The target is acyl carrier protein from Hyphomicrobiales.

Target sequence: MNVREAVEDAMRQVFPSFTGPVPNELSAADVPGWDSFAHVRLMFEIESRLGCEIDVTQTYEFQDVGELMTHLAGLKHG

Starting nanobody (VHH), numbered sequentially along the chain: EVQLVESGGGLVQPGGSLRLSCAASGGTAIILMMGWFRQAPGKEREFVAAIRVSSGRTAYADSVKGRFTISADNSKNTAYLQMNSLKPEDTAVYYCAKVDEGNRTDWGQGTLVTVSS

The predicted pose of the binder on its target:
């Protein structure tokens, strides 16, 4: 499962009401219910799909999904 | 109806320890994750620690790593936050939160921790 697929699949799990596309520019402000606790849950769901460990604190500062996926690509086969 | 009750807050001297508890009651859904956040006066609420209940996977804010330990007791639907080597900057209201299999997120009302000499 590639990074984009893992992120999209995890988002559908964590935010079941969000059915829209997940472009690189999508931010937490665009998704209802994406608070800091939901963010931690999202990282746990993504890491289980990718088979790697995510340092959640490094992900709070990302402005959008594009920054997140760039970070995740670096972890996969780090 | 689910209720989260935090306990264990109080006044402690720098270098001291406290143990917070967060008990979830009133629901039948399986809890997936529990966590703690904190809010100091004049600051935004910030992440402290979280645990995925089924696997024991934990995550911590950089400011508390090595000093705080989150754990869970699945049989009691309770999460604990052991806080060691406390500093004045740890002073805050600590909130617990949980999410269950039904995607319901609930927050507690908070417990005050004051670290002062």
């Amino acid at each position: 499962m590639n990074v984009r697929e893992a992120v999209e699949d995890a988002m559908r799990q964590v935010f079941p009401s969000f059915t829209g596309p997940v472009p690189n520019e999508l931010s937490a402000a665009d998704v209802p219910g994406w608070d800091s606790f939901a963010h931690v849950r999202l990282m746990f769901e993504i890491e289980s799909r990718l088979g790697c460990e995510i340092d959640v604190t490094q992900t709070y500062e990302f402005q959008d999904v594009g920054e997140l996926m760039t970070h995740l690509a670096g972890l996969k086969h780090g | 109806e689910v209720q989260l009750v935090e306990s264990g807050g109080g006044l402690v001297q720098p270098g001291g320890s406290l143990r917070l508890s967060c008990a979830a009651s009133g629901g039948t859904a399986i809890i997936l994750m529990m966590g703690w956040f904190r809010q100091a006066p004049g600051k935004e609420r910030e992440f402290v620690a979280a645990i995925r209940v089924s696997s024991g996977r934990t995550a911590y804010a950089d400011s508390v790593k090595g000093r705080f330990t989150i754990s869970a007791d699945n049989s009691k639907n309770t999460a604990y936050l052991q806080m060691n080597s406390l500093k004045p900057e740890d002073t805050a209201v600590y909130y617990c939160a949980k999410v269950d299999e039904g995607n319901r997120t609930d927050w507690g009302q908070g417990t005050l921790v004051t670290v002062s000499s």

All structures and effects on binding described here are computed predictions, plausible but not measured.

## Step 1: R57Y

R57Y, in CDR2, scores far below the starting design. The binder's Arg57 lies against target Phe44 and Glu53, forms salt bridges with Glu47 and Glu53, and hydrogen bonds to the backbone of Ile54. With tyrosine there, no reliable binding pose is predicted. An aromatic ring could in principle sit against Phe44, but it offers no positive charge to the glutamates, which is a likely reason for the drop.

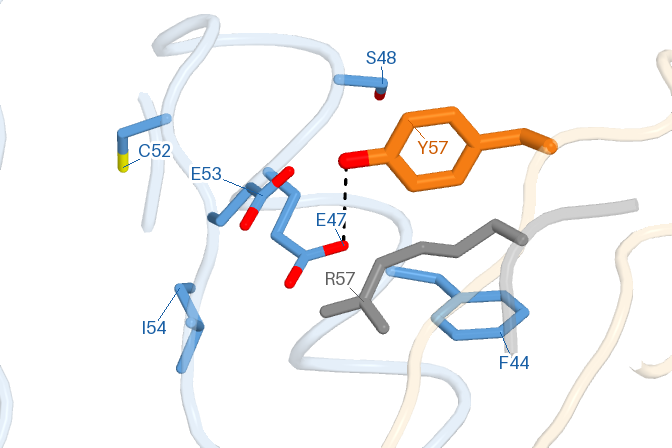
R57Y, with the old side chain in gray, the new one in orange, and target residues including Phe44, Glu47, Glu53 and Ile54 in blue. Dashes in these pictures mark polar contacts in a single prediction; the text follows the consensus of the predictions, so the two can differ.

## Step 2: R57L+T58P

With R57L+T58P, the score falls far below that of the start. The variant cannot be placed on the target with confidence. Leucine has no groups to replace the salt bridges and hydrogen bond of Arg57. The binder's Thr58 only grazes target Phe44, but proline could distort the CDR2 backbone, so either substitution may contribute.

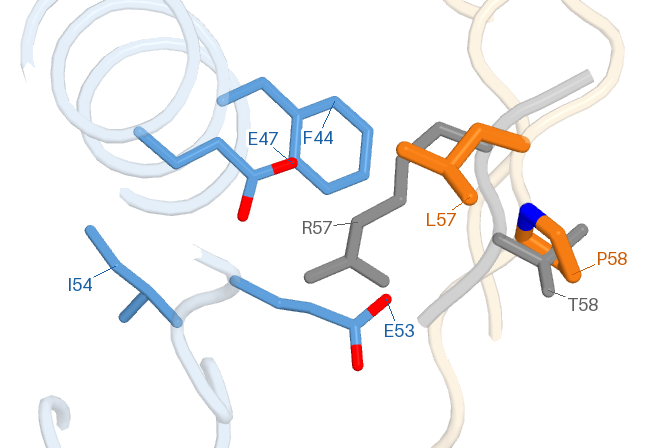
R57L+T58P laid onto the earlier design's pose, with target Phe44, Glu47, Glu53 and Ile54.

## Step 3: A50W+N103W

The pair A50W+N103W also scores far below the starting design. Ala50 in CDR2 makes marginal contact with target Val40 and Phe44. Asn103 in CDR3 rests against target Pro16 and hydrogen bonds to Arg41 and the backbone of Gln13. No dependable pose emerges for the variant. The tryptophans may be too bulky for these sites, or the asparagine's hydrogen bonds may be missed.

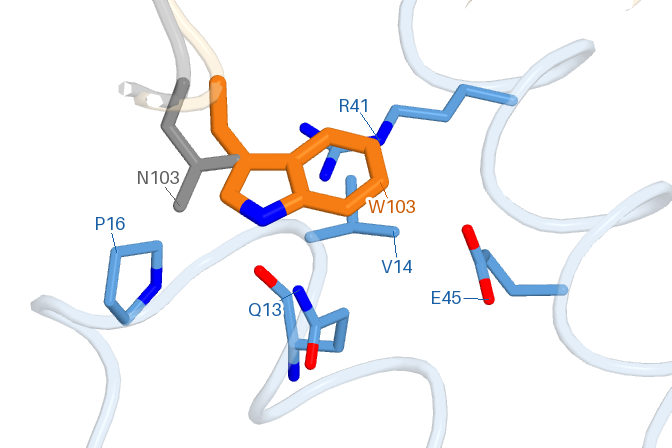
N103W laid onto the earlier design's pose, near target Gln13, Val14, Pro16, Arg41 and Glu45.

## Step 4: R57H+A97I

Combining R57H+A97I puts the score far below the start. The predicted complex is too uncertain to show new contacts. Histidine is shorter than arginine and mostly uncharged, making it a poor salt-bridge partner for target Glu47 and Glu53. In CDR3, Ala97 sits against target Phe37, where a branched isoleucine might cause crowding. This step cannot separate the two effects.

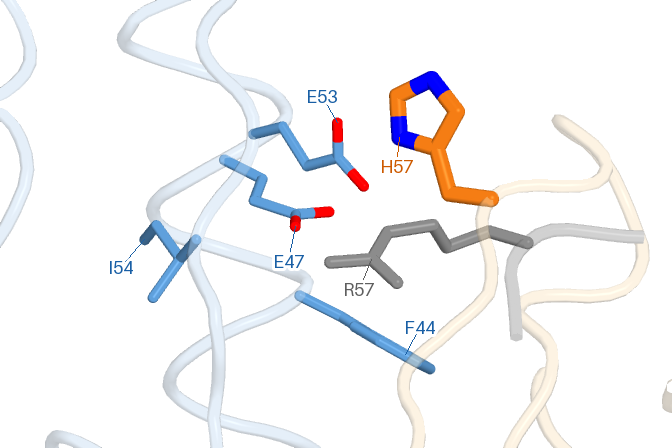
R57H beside target Phe44, Glu47, Glu53 and Ile54.

## Step 5: T105D

T105D, in CDR3, scores about level with the starting design. Aspartate contacts target Phe37 as threonine does and gains no charged partner. Elsewhere, the binder's Asp62 is no longer close to the like charge of target Asp55, but this brings no evident benefit. The substitution is not kept at this step.

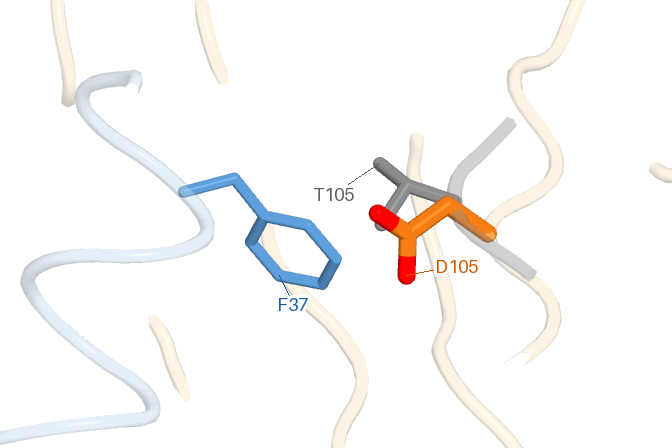
T105D next to target Phe37.

## Step 6: R57I

The single substitution R57I scores far below the start, which remains the best design so far. No trustworthy pose is found. Isoleucine is hydrophobic and might suit target Phe44, but its side chain can neither pair with Glu47 and Glu53 nor donate a hydrogen bond to Ile54. Together with R57Y, this suggests that nonpolar contact alone is not enough at binder position 57.

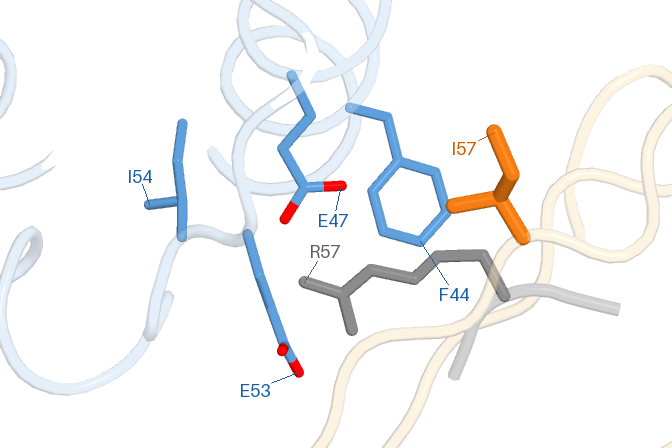
R57I with target Phe44, Glu47, Glu53 and Ile54.

## Step 7: M34W

M34W, in CDR1, scores above the starting design and becomes the best design so far. Methionine and tryptophan both only brush target Phe37, so the contacts do not explain the gain. This position usually faces the core of a nanobody, and the larger ring may act indirectly by adjusting how CDR1 sits. Later steps carry Trp34.

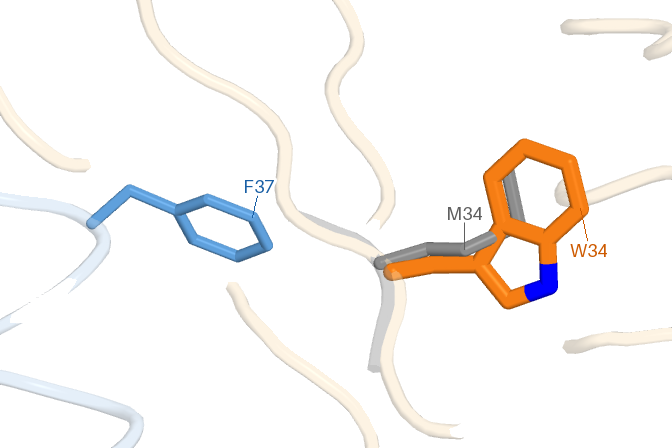
M34W near target Phe37.

## Step 8: G35F+R57N

G35F+R57N scores far below the M34W design. The binder's Gly35 hardly reaches target Phe37, whereas Phe35 presses against Phe37, Val40 and Arg41. However, the binder's Met33 loses contact with target Phe37 and Val40, and its Asn103 leaves target Pro16. The new ring may therefore displace existing packing more than add to it. Asn57 meanwhile only skims target Phe44 and Glu47, without the salt bridge to Glu47 or the hydrogen bond to Ile54.

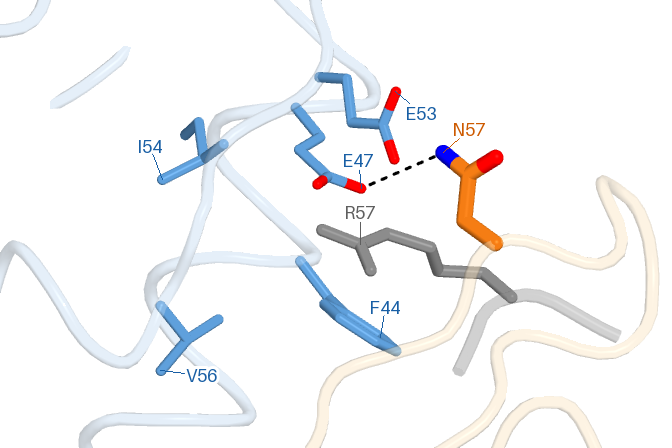
R57N among target Phe44, Glu47, Glu53, Ile54 and Val56.

## Step 9: R57N+V99A

The variant R57N+V99A scores below the best design so far. Of the arginine's interactions, Asn57 retains only a faint contact with target Phe44. In CDR3, Ala99 still meets target Phe37 and Arg41, as valine does. Binder Asn103 gains a hydrogen bond to the backbone of target Gln13 and binder Thr105 reaches target Arg41, while binder Met33 loses target Val40. Removing Arg57 is the likelier cause of the decline, although it is not isolated here.

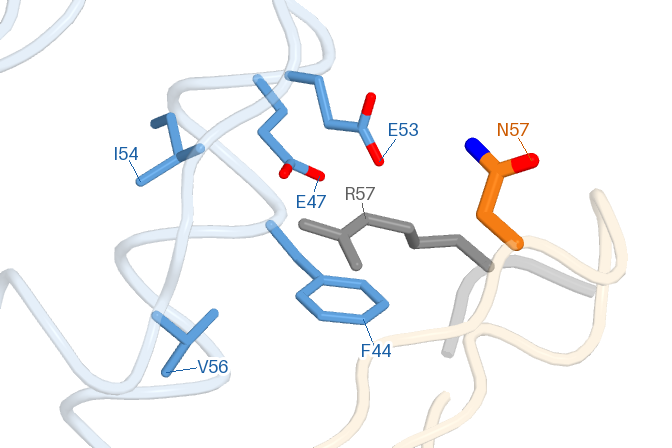
R57N shown with target Phe44, Glu47, Glu53, Ile54 and Val56.

## Step 10: V99N+T105D

Together, V99N+T105D score above the M34W design, and both are carried forward. Asn99 keeps the valine's contacts with target Phe37 and Arg41. Asp105 stays against target Phe37 and now forms a salt bridge with Arg41, despite lying near the like charge of Asp35. Binder Phe47 also gains contact with target Val56, and the backbone of binder Tyr60 hydrogen bonds to target Thr57, while binder Asn103 loses target Pro16.

T105D alone makes no such salt bridge and no gain in step 5. Asn99, or the Trp34 now present, may help the aspartate engage Arg41, but the improvement can be credited only to the pair.

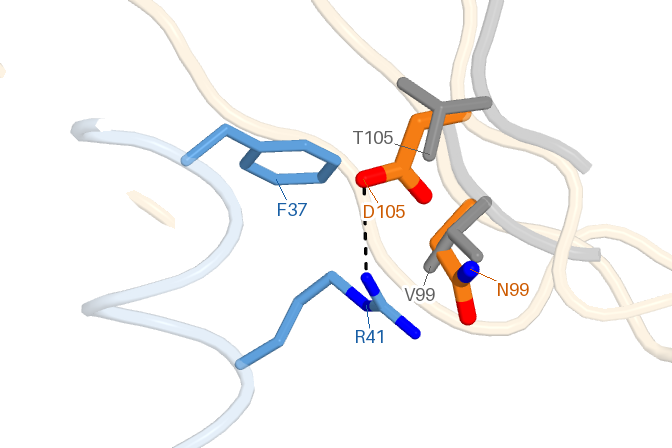
V99N+T105D beside target Phe37 and Arg41.

## Step 11: R57H+A97Q

Introducing R57H+A97Q leaves the score far below the best design so far. His57 touches target Phe44 and hydrogen bonds to Glu47, but the salt bridges to Glu47 and Glu53 and the bond to Ile54 are gone. Gln97 remains against target Phe37, placing a larger, polar group beside the ring. The contacts with target Val56 and Thr57 gained in step 10 disappear, as does the unfavorable approach of binder Asp105 to target Asp35. A hydrogen bond seems a poor replacement for the arginine's charge pairing, though Gln97 may share the blame.

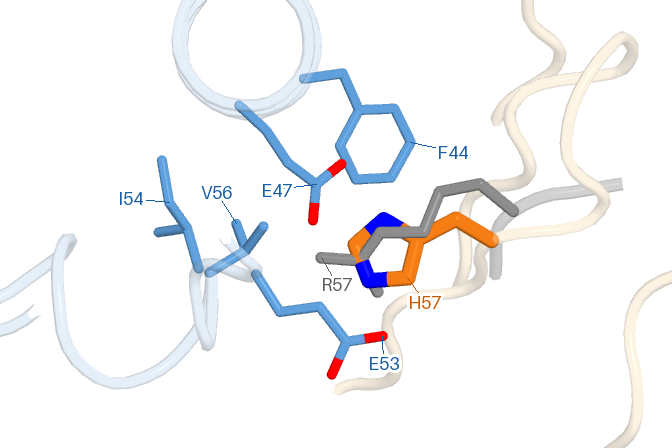
R57H with target Phe44, Glu47, Glu53, Ile54 and Val56.

## Step 12: R57K

R57K scores below the best design so far. Lysine preserves the contact with target Phe44 and the salt bridge to Glu47, but engages neither Glu53 nor the Ile54 backbone. Binder Ala59 also loses target Val56, and binder Tyr60 loses its bond to target Thr57. Positive charge thus appears to be only part of the requirement: arginine's broad guanidinium group can reach several acceptors at once more readily than lysine's amine.

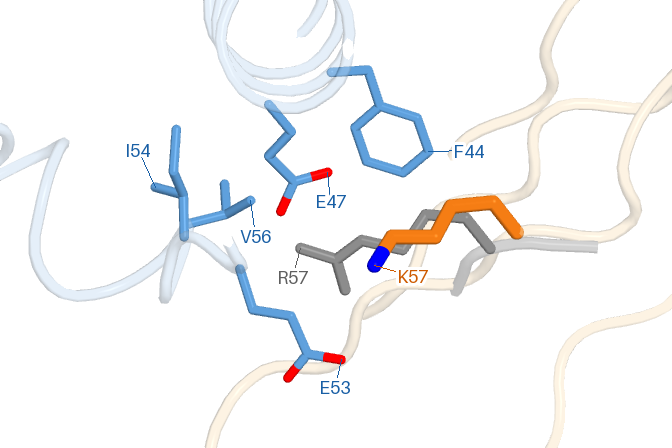
R57K near target Phe44, Glu47, Glu53, Ile54 and Val56.

## Step 13: T58P

On its own, T58P scores below the best design so far. Neither threonine nor proline makes more than slight contact with target Phe44, but the binder's Ala50 no longer rests on that ring. Proline restricts the backbone and removes an amide hydrogen, so it may disturb the shape of CDR2.

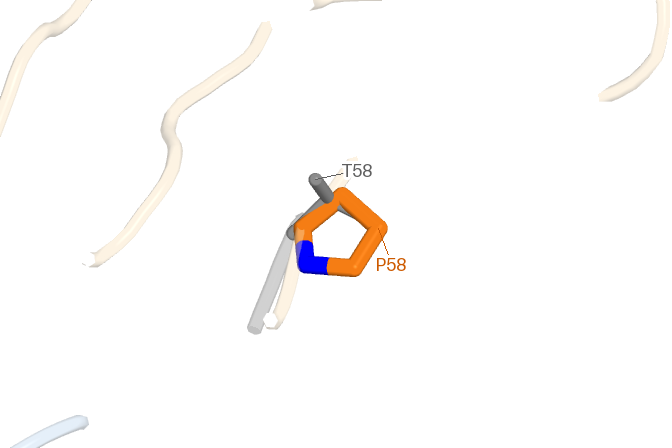
T58P, with no target residue close enough to be drawn.

## Step 14: M33I+V53P

M33I+V53P scores roughly on a par with the best design so far and is not adopted. In CDR1, Ile33 covers target Phe37, Arg41 and Phe44 as methionine does, suggesting that this patch accepts other aliphatic side chains. Binder position 53 has no persistent contact with the target as either valine or proline.

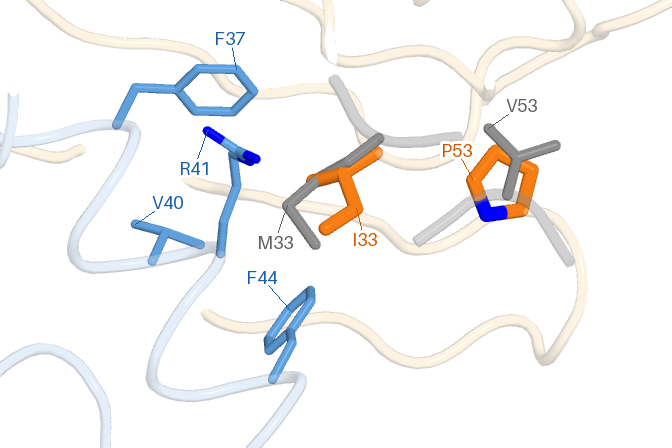
M33I+V53P with target Phe37, Val40, Arg41 and Phe44.

## Step 15: N103Y

With N103Y, the score drops below the best design so far. The binder's Asn103 hydrogen bonds to target Arg41, whereas tyrosine gives up that bond and leans on target Pro16. The backbone bond from binder Tyr60 to target Thr57 is also lost. Packing against the proline apparently does not make up for the polar interactions.

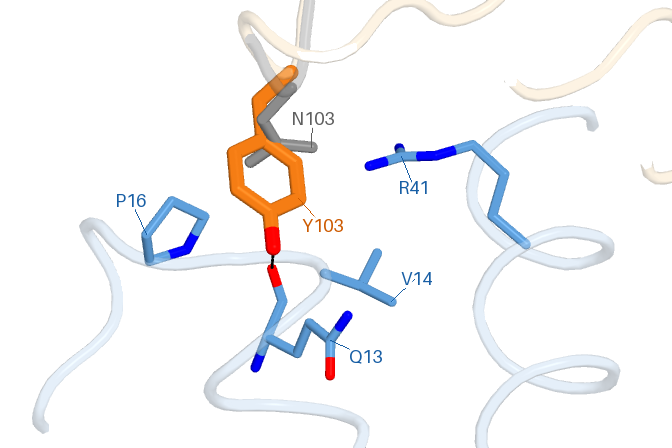
N103Y beside target Gln13, Val14, Pro16 and Arg41.

## Step 16: R52K+N99K

The double substitution R52K+N99K scores below the best design so far. In CDR2, Lys52 still lies on target Phe44 but lacks the arginine's salt bridge to Glu45. Lys99 keeps contact with target Phe37 and Arg41 while bringing a positive charge close to that arginine, and binder Asn103 loses its hydrogen bond to it. Both the missing salt bridge and the repulsion are plausible costs.

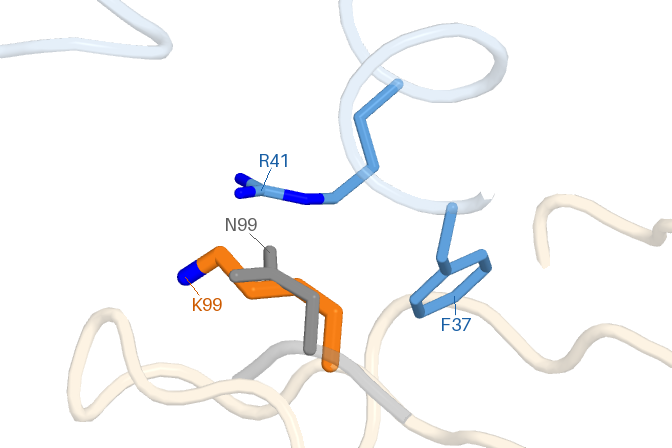
N99K next to target Phe37 and Arg41.

## Step 17: M33V+T58K

M33V+T58K scores above the best design so far, and both substitutions are kept. Val33 maintains the methionine's contacts with target Phe37, Arg41 and Phe44. Lys58 has no stable target contact, whereas threonine grazes Phe44. The binder's Arg52 gains a hydrogen bond to the backbone of target Phe44, perhaps because the surfaces settle together differently. The contacts do not reveal which substitution is responsible.

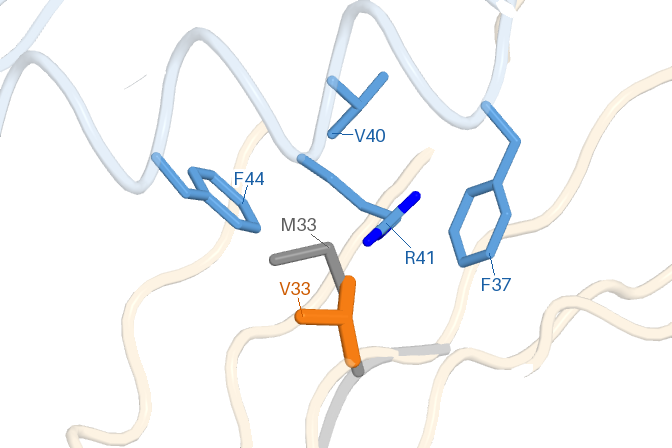
M33V among target Phe37, Val40, Arg41 and Phe44.

## Final design

The best design overall carries M33V+M34W+T58K+V99N+T105D. It scores far above the start, and its interface is predicted with confidence.

Final sequence: EVQLVESGGGLVQPGGSLRLSCAASGGTAIILVWGWFRQAPGKEREFVAAIRVSSGRKAYADSVKGRFTISADNSKNTAYLQMNSLKPEDTAVYYCAKNDEGNRDDWGQGTLVTVSS

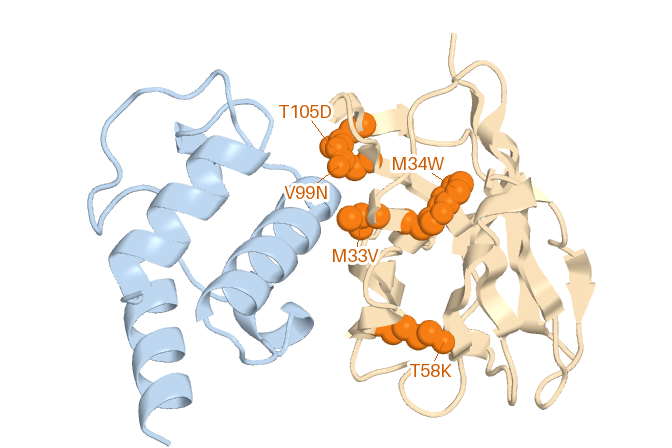
The final complex, with the target in pale blue, the binder in pale orange, and side chains that differ from the start as orange spheres.

## What the predictions favor

The predictions favor a binder that covers the target's exposed hydrophobic residues and pairs with the charges around them. Target Phe37 is surrounded by binder Val33, Ala97, Asn99 and Asp105, together with framework Phe37 and Trp107. Target Phe44 meets binder Val33, Ala50, Arg52, Arg57 and Ala59, while binder Phe47 covers target Val40, Val56 and Tyr60. Methionine, isoleucine and valine all maintain the packing at position 33, and tryptophan is preferred to methionine at 34 despite little direct contact.

The clearest preference is for arginine at binder position 57, where it combines packing on target Phe44 with a salt bridge to Glu47 and a hydrogen bond to Ile54. Every variant that replaces it scores lower, even with lysine. On less direct evidence, arginine also suits position 52, opposite target Glu45. Around target Arg41, the favored side chains are polar or acidic: asparagine at 99 and 103, and aspartate at 105 in combination with Asn99.

Proline at 58 and tyrosine at 103 each weaken predicted binding and are best avoided. Lysine at 99 and larger side chains at 35, 50 and 97 also look unfavorable, although each appears only alongside another substitution that could explain the loss.